The target is gamma carboxymuconolactone decarboxylase from Bradyrhizobium retamae, or possibly one domain of it: MADSDLFERGLKKRRQVLGEKYVDANLAGSDDFMMTFQRAVTELAWGYAWSRPGLDQKTRSLLTLGILGGLGRFQELGIYINAALASGATVDEIKEALVQITVYCGTPAGRQAFLAAHDALKSHTD

The starting binder is a nanobody of 126 residues: DVQLVESGGGLVQAGGSLRVSCAASGRTKNILTSGWFRQAPGKEREFVAAIKLFDDSTYYADSVKGRFTISRDSAKNTVYLQMNSLKPEDTAVYYCAAIIYNFGVKLSRAEDWQYWGQGTQVTVSS

Folding the sequences together gives this model.
């Protein structure tokens, strides 16, 4: 299946927000079955939602942290800490999103969100 | 949008001490990690030390561990490298560097650092 203009726009945005190395590894590791998902997420999340001008990218990234925390998707929340940083959020602003999760989704969810964010902020390979 | 300016370099005798400083300006609240590299004539840039501003954790190259101390003053947006027990092989241009997003970062890899100062010369004489 040929790549669409929406896919090309989405891939550029996805690389910008999540990092080229991480994105390219996900794509390279995907067989034909998984590429259906990869095209959908690249087009719909990144080409459409993340490319919309009505909410700046920083605000959208903090909103996304809240959604993931509320759903208990803490592994994904950790990935999106880096997305928030790449989108211009400060550590203090990220903490504010985690506070919001803690109050509105409960302290167990808040704890896991804080732990996932803490791990993401401390990580490096050496 | 981040500017880094080093100061405090100079000539010092072997066994002596010197402190270099790095003042940051611009979008300083987005800095995650500050650090120092050095480059001797004819050699590649070499990692020296890093401090993560999130929790002040510190990291050092083996060649300087125990002799150099990285620290910061958040009120002044300034990072310091205290260099003790200096040796002639410490002679180099010392560069301040910064990371603003944490995506697969290897601290020792210069390509993973996004902002750089102009450098300050440190010369250790015998």
């Amino acid at each position: 299946m040929a790549d669409s203009d929406l896919f090309e726009r989405g891939l550029k945005k996805r690389r910008q927000v999540l990092g080229e190395k991480y994105v390219d590894a996900n794509l390279a590791g995907s067989d034909d079955f998984m590429m259906t998902f990869q095209r959908a997420v690249t087009e719909l999340a990144w080409g459409y939602a993340w490319s919309r001008p009505g909410l700046d990218q920083k605000t959208r990234s903090l909103l996304t942290l809240g959604i993931l925390g509320g759903l208990g998707r803490f592994q994904e929340l950790g990935i999106y800490i880096n997305a928030a940083l790449a989108s211009g959020a400060t550590v203090d602003e990220i903490k504010e999103a985690l506070v919001q999760i803690t109050v509105y989704c409960g302290t167990p969810a808040g704890r896991q969100a804080f732990l996932a964010a803490h791990d993401a902020l401390k990580s490096h390979t050496d | 949008d981040v500017q880094l300016v080093e100061s405090g370099g100079g000539l010092v005798q072997a066994g002596g001490s010197l402190r270099v400083s790095c003042a940051a300006s611009g979008r300083t609240k987005n800095i995650l990690t500050s650090g120092w590299f050095r480059q001797a004539p004819g050699k590649e840039r070499e990692f020296v030390a890093a401090i993560k501003l999130f929790d002040d954790s510190t990291y050092y190259a083996d060649s300087v561990k125990g002799r150099f101390t990285i620290s910061r003053d958040s009120a002044k947006n300034t990072v310091y490298l205290q260099m003790n027990s200096l040796k002639p092989e410490d002679t180099a241009v010392y560069y301040c560097a910064a990371i603003i997003y944490n995506f697969g970062v290897k601290l020792s890899r210069a390509e993973d650092w996004q902002y750089w100062g102009q450098g300050t010369q440190v010369t250790v004489s015998s």

The site comprises helical residues around Tyr22, Asn82 to Ala86 and His118 to Lys122, a loop from Gly88 to Thr90, and the target's C-terminal tail, Ser123 to Asp126. The nanobody's CDR1 lies by Leu85 and Gly88, CDR2 meets His118 to His124, and CDR3 extends from Tyr22 and Asn82 to the tail. Numbering is sequential along each chain and follows no antibody scheme. All structures and outcomes here come from computer modelling, without experimental confirmation. Each candidate is built on, and compared with, the best design so far, called the current lead.

N102Y is predicted to impair binding. The binder's Asn102 hydrogen-bonds through its backbone to the target's Asn82 and also bonds to the backbone of Ser123. With tyrosine the model cannot place the nanobody reliably, suggesting that a large ring does not fit where the small amide sits.

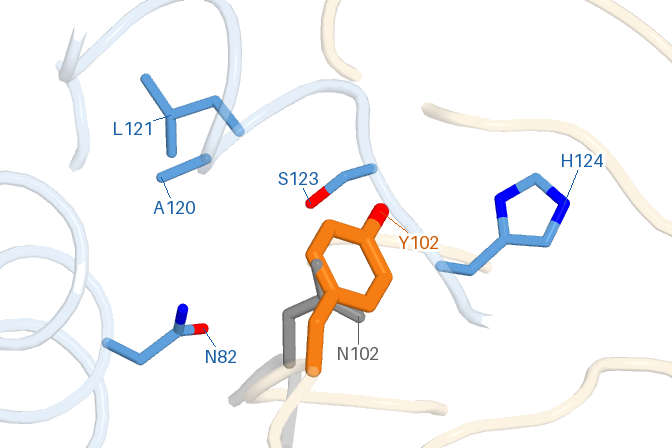
N102Y near target Asn82 and Ser123, with the old side chain in gray, the new one in orange and target residues in blue. Each close-up shows one of several predicted models, with close polar atoms joined by dashes; only those that persist from model to model count as bonds in the text.

N30R+F103G is disfavored by the calculation. Asn30 donates a hydrogen bond to the target's Gly88 backbone, and Phe103 rests against Tyr22 and Asn82. The candidate has no dependable binding geometry, and either the longer, charged arginine or the missing ring could be responsible.

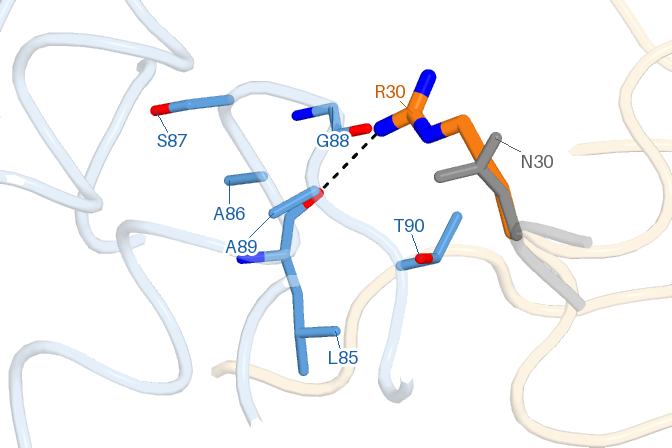
N30R beside target Leu85 to Thr90.

With V105T, the nanobody is less likely to bind, by the model. Val105 hydrogen-bonds through its main chain to the target's Thr125, whereas threonine only grazes His124 and Thr125. Tyr101 gains contact with Ala86, but Lys52, Tyr59 and Lys106 all lose contacts with the tail. Although similar in shape to valine, polar threonine appears to disturb the backbone pairing.

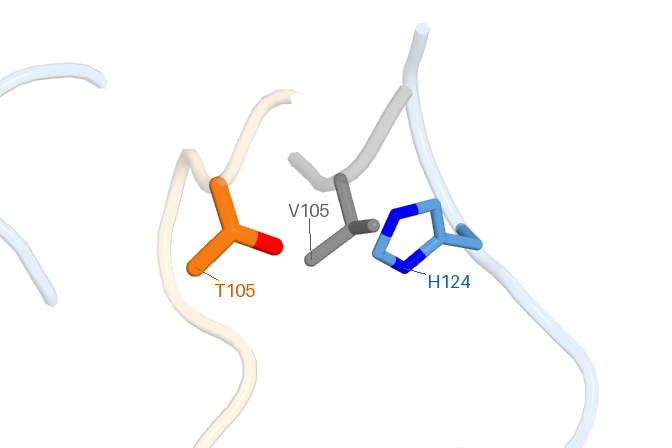
V105T beside target His124.

D55W is predicted to be tolerated, with no clear gain, and is not kept. Tryptophan trades the salt bridge to the target's Lys122 for packing against Leu121 and Lys122. The binder's Phe54 loses its hold on these residues and His118, so the new ring may simply replace its neighbor's contribution.

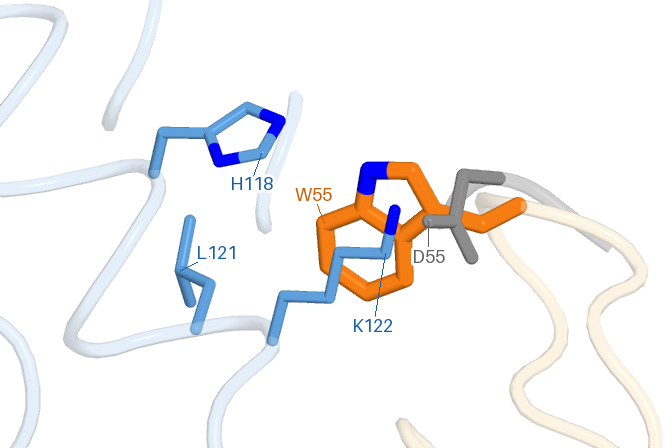
D55W with target His118, Leu121 and Lys122.

The calculation strongly disfavors N30V. Valine's side chain cannot make the hydrogen bond to Gly88, and the complex becomes uncertain. A branched, wholly nonpolar residue may suit this stretch of polar target backbone poorly.

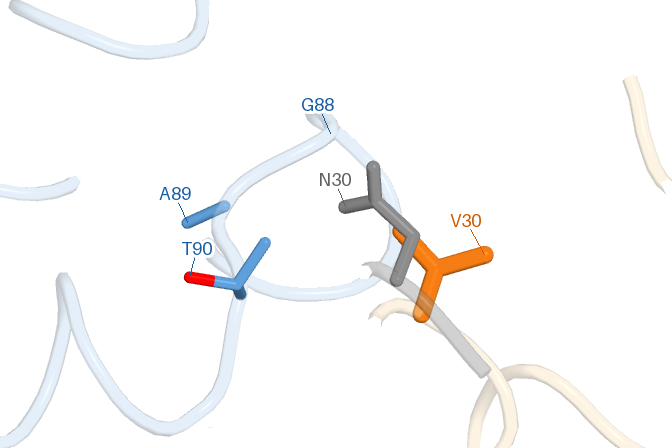
N30V next to target Gly88, Ala89 and Thr90.

N30H+L53W+F54L+R109N is predicted to improve binding and becomes the current lead. His30 lies against Gly88 and Thr90 without the earlier hydrogen bond, so that bond is dispensable here. Leu54 covers His118, Leu121 and Lys122 as phenylalanine did, while position 53 has no stable target contact before or after. Asn109 removes a positive charge near the target's Lys21, plausibly relieving repulsion. Elsewhere, Asp55 adds packing on Lys122, and Lys52 loses its bond to Ser123 and its packing on His124. No single mutation can be credited.

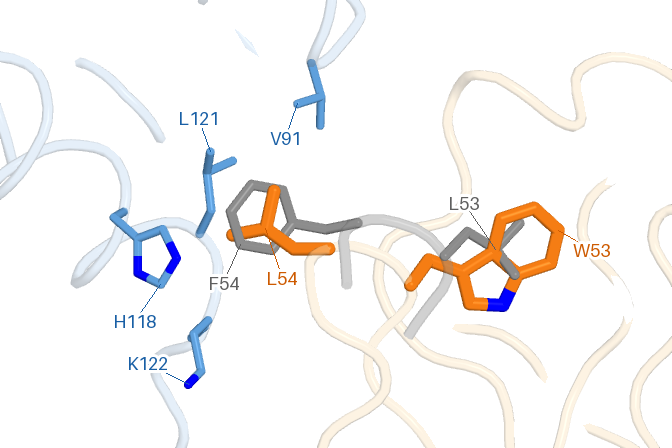
F54L and L53W with target Val91, His118, Leu121 and Lys122.

D55N+L107W is predicted to be very damaging. Asparagine removes the charge that pairs with Lys122, and tryptophan enlarges a residue that packs against His124 and bonds through its backbone to Asp126. No reliable complex emerges. Since D55W gave up the salt bridge harmlessly, crowding at the tail is a reasonable suspect, though asparagine also lacks tryptophan's compensating surface.

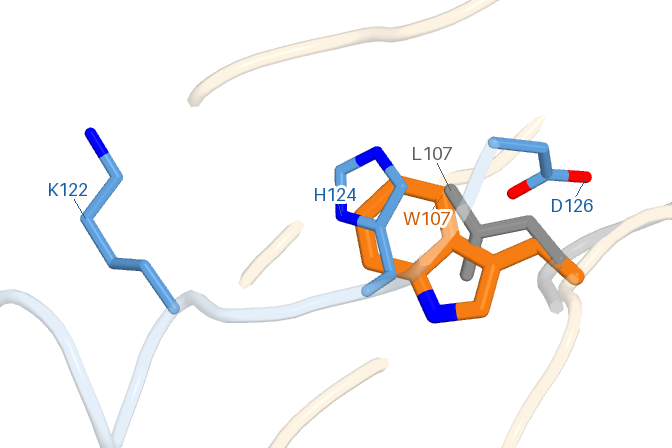
L107W, laid onto the earlier design's pose, with target Lys122, His124 and Asp126.

For K106Y+N109Q, the model makes binding less likely. Tyr106 touches both Thr125 and Asp126, where lysine touched Asp126, Gln109 brushes Lys21, and the binder's Lys52 regains its bond to Ser123. These added contacts do not explain the decline, although removing a positive charge beside the acidic end of the target may matter.

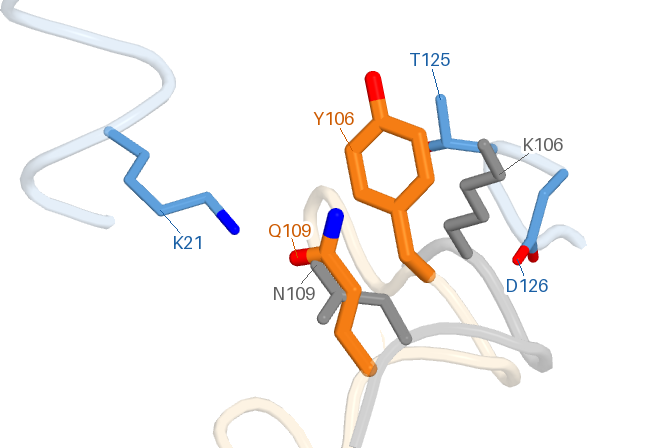
K106Y and N109Q with target Lys21, Thr125 and Asp126.

L32G+L54D+F103G+G104M is heavily disfavored by the calculation, which finds no settled arrangement. In the current lead, Leu32 contacts the target's Leu85, Leu54 covers His118, Leu121 and Lys122, and Phe103 meets Leu18, Asn82 and Ala86. The candidate strips away these hydrophobic side chains and adds bulk at Gly104, which only skims Thr125. Lost packing is a likely cause, but the effects cannot be separated.

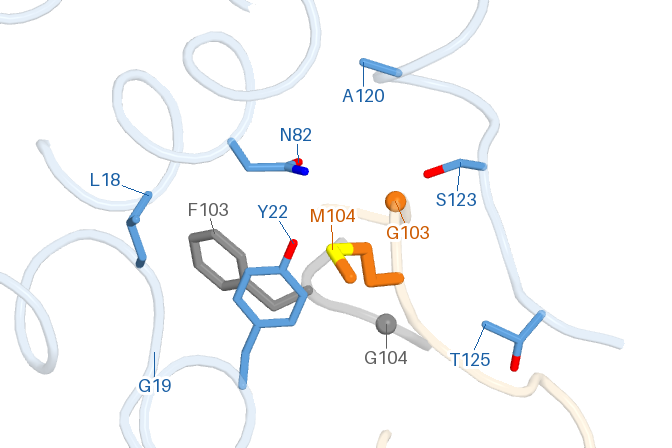
F103G and G104M, laid onto the earlier design's pose, with target residues including Leu18, Tyr22, Asn82 and Thr125.

N102W+V105S is predicted to impair binding severely, again leaving the nanobody without a clear placement. Asn102 now bonds to the backbone of the target's Ala120 and Leu121, and Val105 still pairs with Thr125. The result echoes the earlier single mutations, in which a ring at 102 and a hydroxyl at 105 were each disfavored.

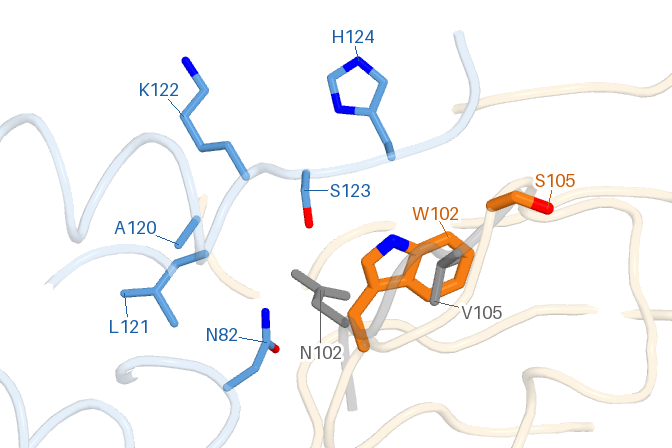
N102W and V105S with target Asn82 and Ala120 to His124.

Y101N+F103Y is favored by the calculation and is carried forward. Asn101 gives up tyrosine's packing on Leu85 and Ala86, retaining only a faint touch on Ala86. Tyr103 lies against Gly19, Tyr22 and Asn82, where phenylalanine met Leu18, Asn82 and Ala86. A smaller neighbor may let this ring settle against the target's Tyr22, but neither mutation is tested alone.

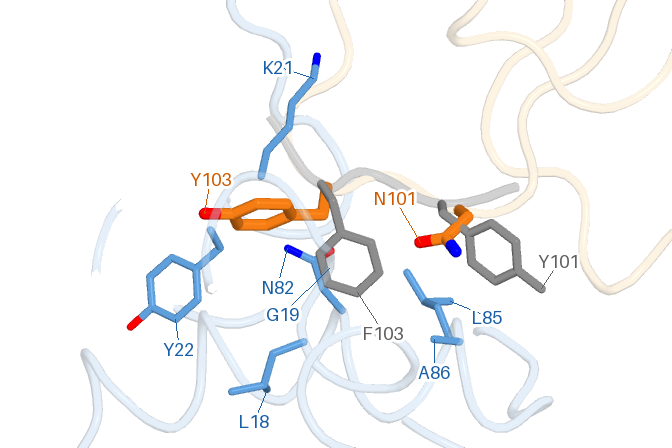
F103Y and Y101N with target residues including Gly19, Tyr22, Asn82 and Ala86.

D55E is predicted to be highly harmful. Glutamate keeps the charge and still touches Lys122, yet the salt bridge disappears. Leu54 also loses Lys122, Asn102 loses a bond to Ser123, and Tyr103 shifts from Tyr22 toward Val17 and Leu18, bonding to their backbone. Given the neutral result for D55W, this wider rearrangement seems a better explanation than the lost salt bridge alone.

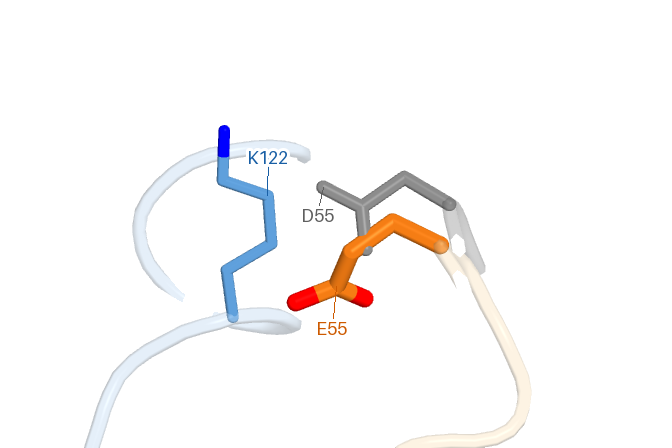
D55E beside target Lys122.

K52D+N102L leaves the nanobody much less likely to bind, by the model, and its position is unresolved. Aspartate cannot donate lysine's hydrogen bond to the Lys122 backbone. Leucine cannot reproduce the bonds from Asn102 to Ala120, Leu121 and Ser123. Either loss could matter, though every replacement of Asn102 so far has accompanied a decline.

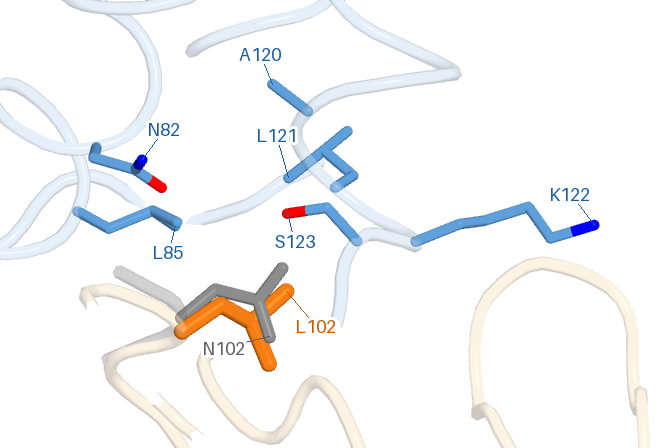
N102L, laid onto the earlier design's pose, with target Asn82, Leu85 and Ala120 to Ser123.

The prediction for S57L is markedly damaging. Ser57 makes only slight contact with the target's Lys122, leucine makes no lasting contact, and the binder's Leu107 gains packing on Asp126. Such small differences do not account for the size of the effect.

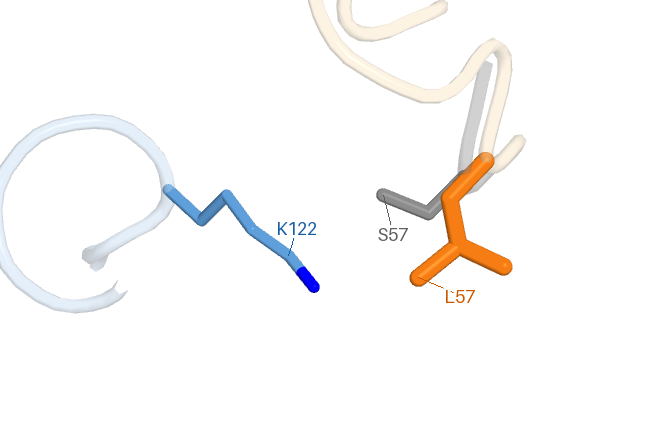
S57L near target Lys122.

K52F is predicted to be advantageous and becomes the current lead. Phenylalanine exchanges the hydrogen bond to the Lys122 backbone for packing against Lys122 and His124. The binder's Ser57 now hydrogen-bonds to Lys122, and Leu107 packs against Asp126. A neutral ring probably suits the lysine's aliphatic stem and the histidine's ring better than another positive charge does.

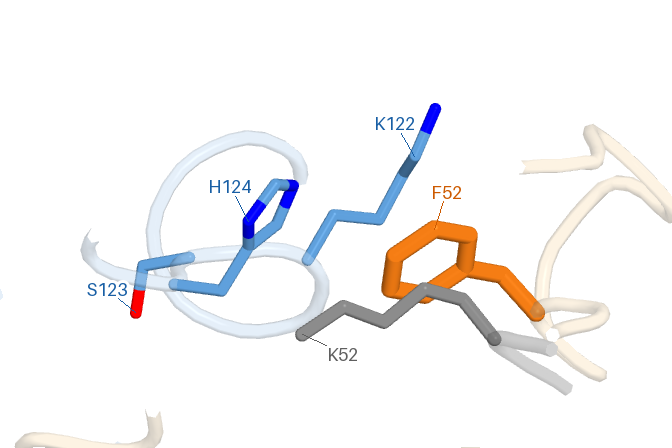
K52F with target Lys122, Ser123 and His124.

The best design overall carries N30H+K52F+L53W+F54L+Y101N+F103Y+R109N. It has a confidently modelled interface and is strongly favored over the starting nanobody by the calculation.

Its sequence is: DVQLVESGGGLVQAGGSLRVSCAASGRTKHILTSGWFRQAPGKEREFVAAIFWLDDSTYYADSVKGRFTISRDSAKNTVYLQMNSLKPEDTAVYYCAAIINNYGVKLSNAEDWQYWGQGTQVTVSS

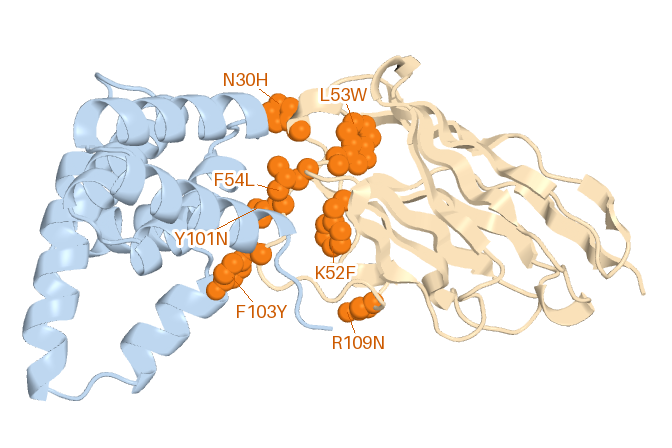
The final complex, with the target in pale blue, the binder in pale orange and the side chains that differ from the start as orange spheres.

The predictions favor a binder that holds the target's last helix and tail. Around Lys122 and His124, this means an aromatic ring at binder position 52, a hydrophobic residue at 54, aspartate at 55 and a small, polar serine at 57, with Tyr59 against the tail. Asn102 supplies a compact amide between Asn82 and the end of the helix. Val105, Leu107 and Ser108 secure Thr125 and Asp126 largely through backbone hydrogen bonds, with Lys106 alongside. At the edges, the favored design has an aromatic residue at 103 against Tyr22, Leu32 against Leu85, His30 against Thr90 and no positive charge at 109, although these preferences rest on combined mutations.

The predictions argue against a ring at 102, threonine at 105, valine at 30, glutamate at 55 and leucine at 57. With less certainty, they also discourage glycine at 103, acidic residues at 52 or 54, and large aromatic side chains at 106 or 107.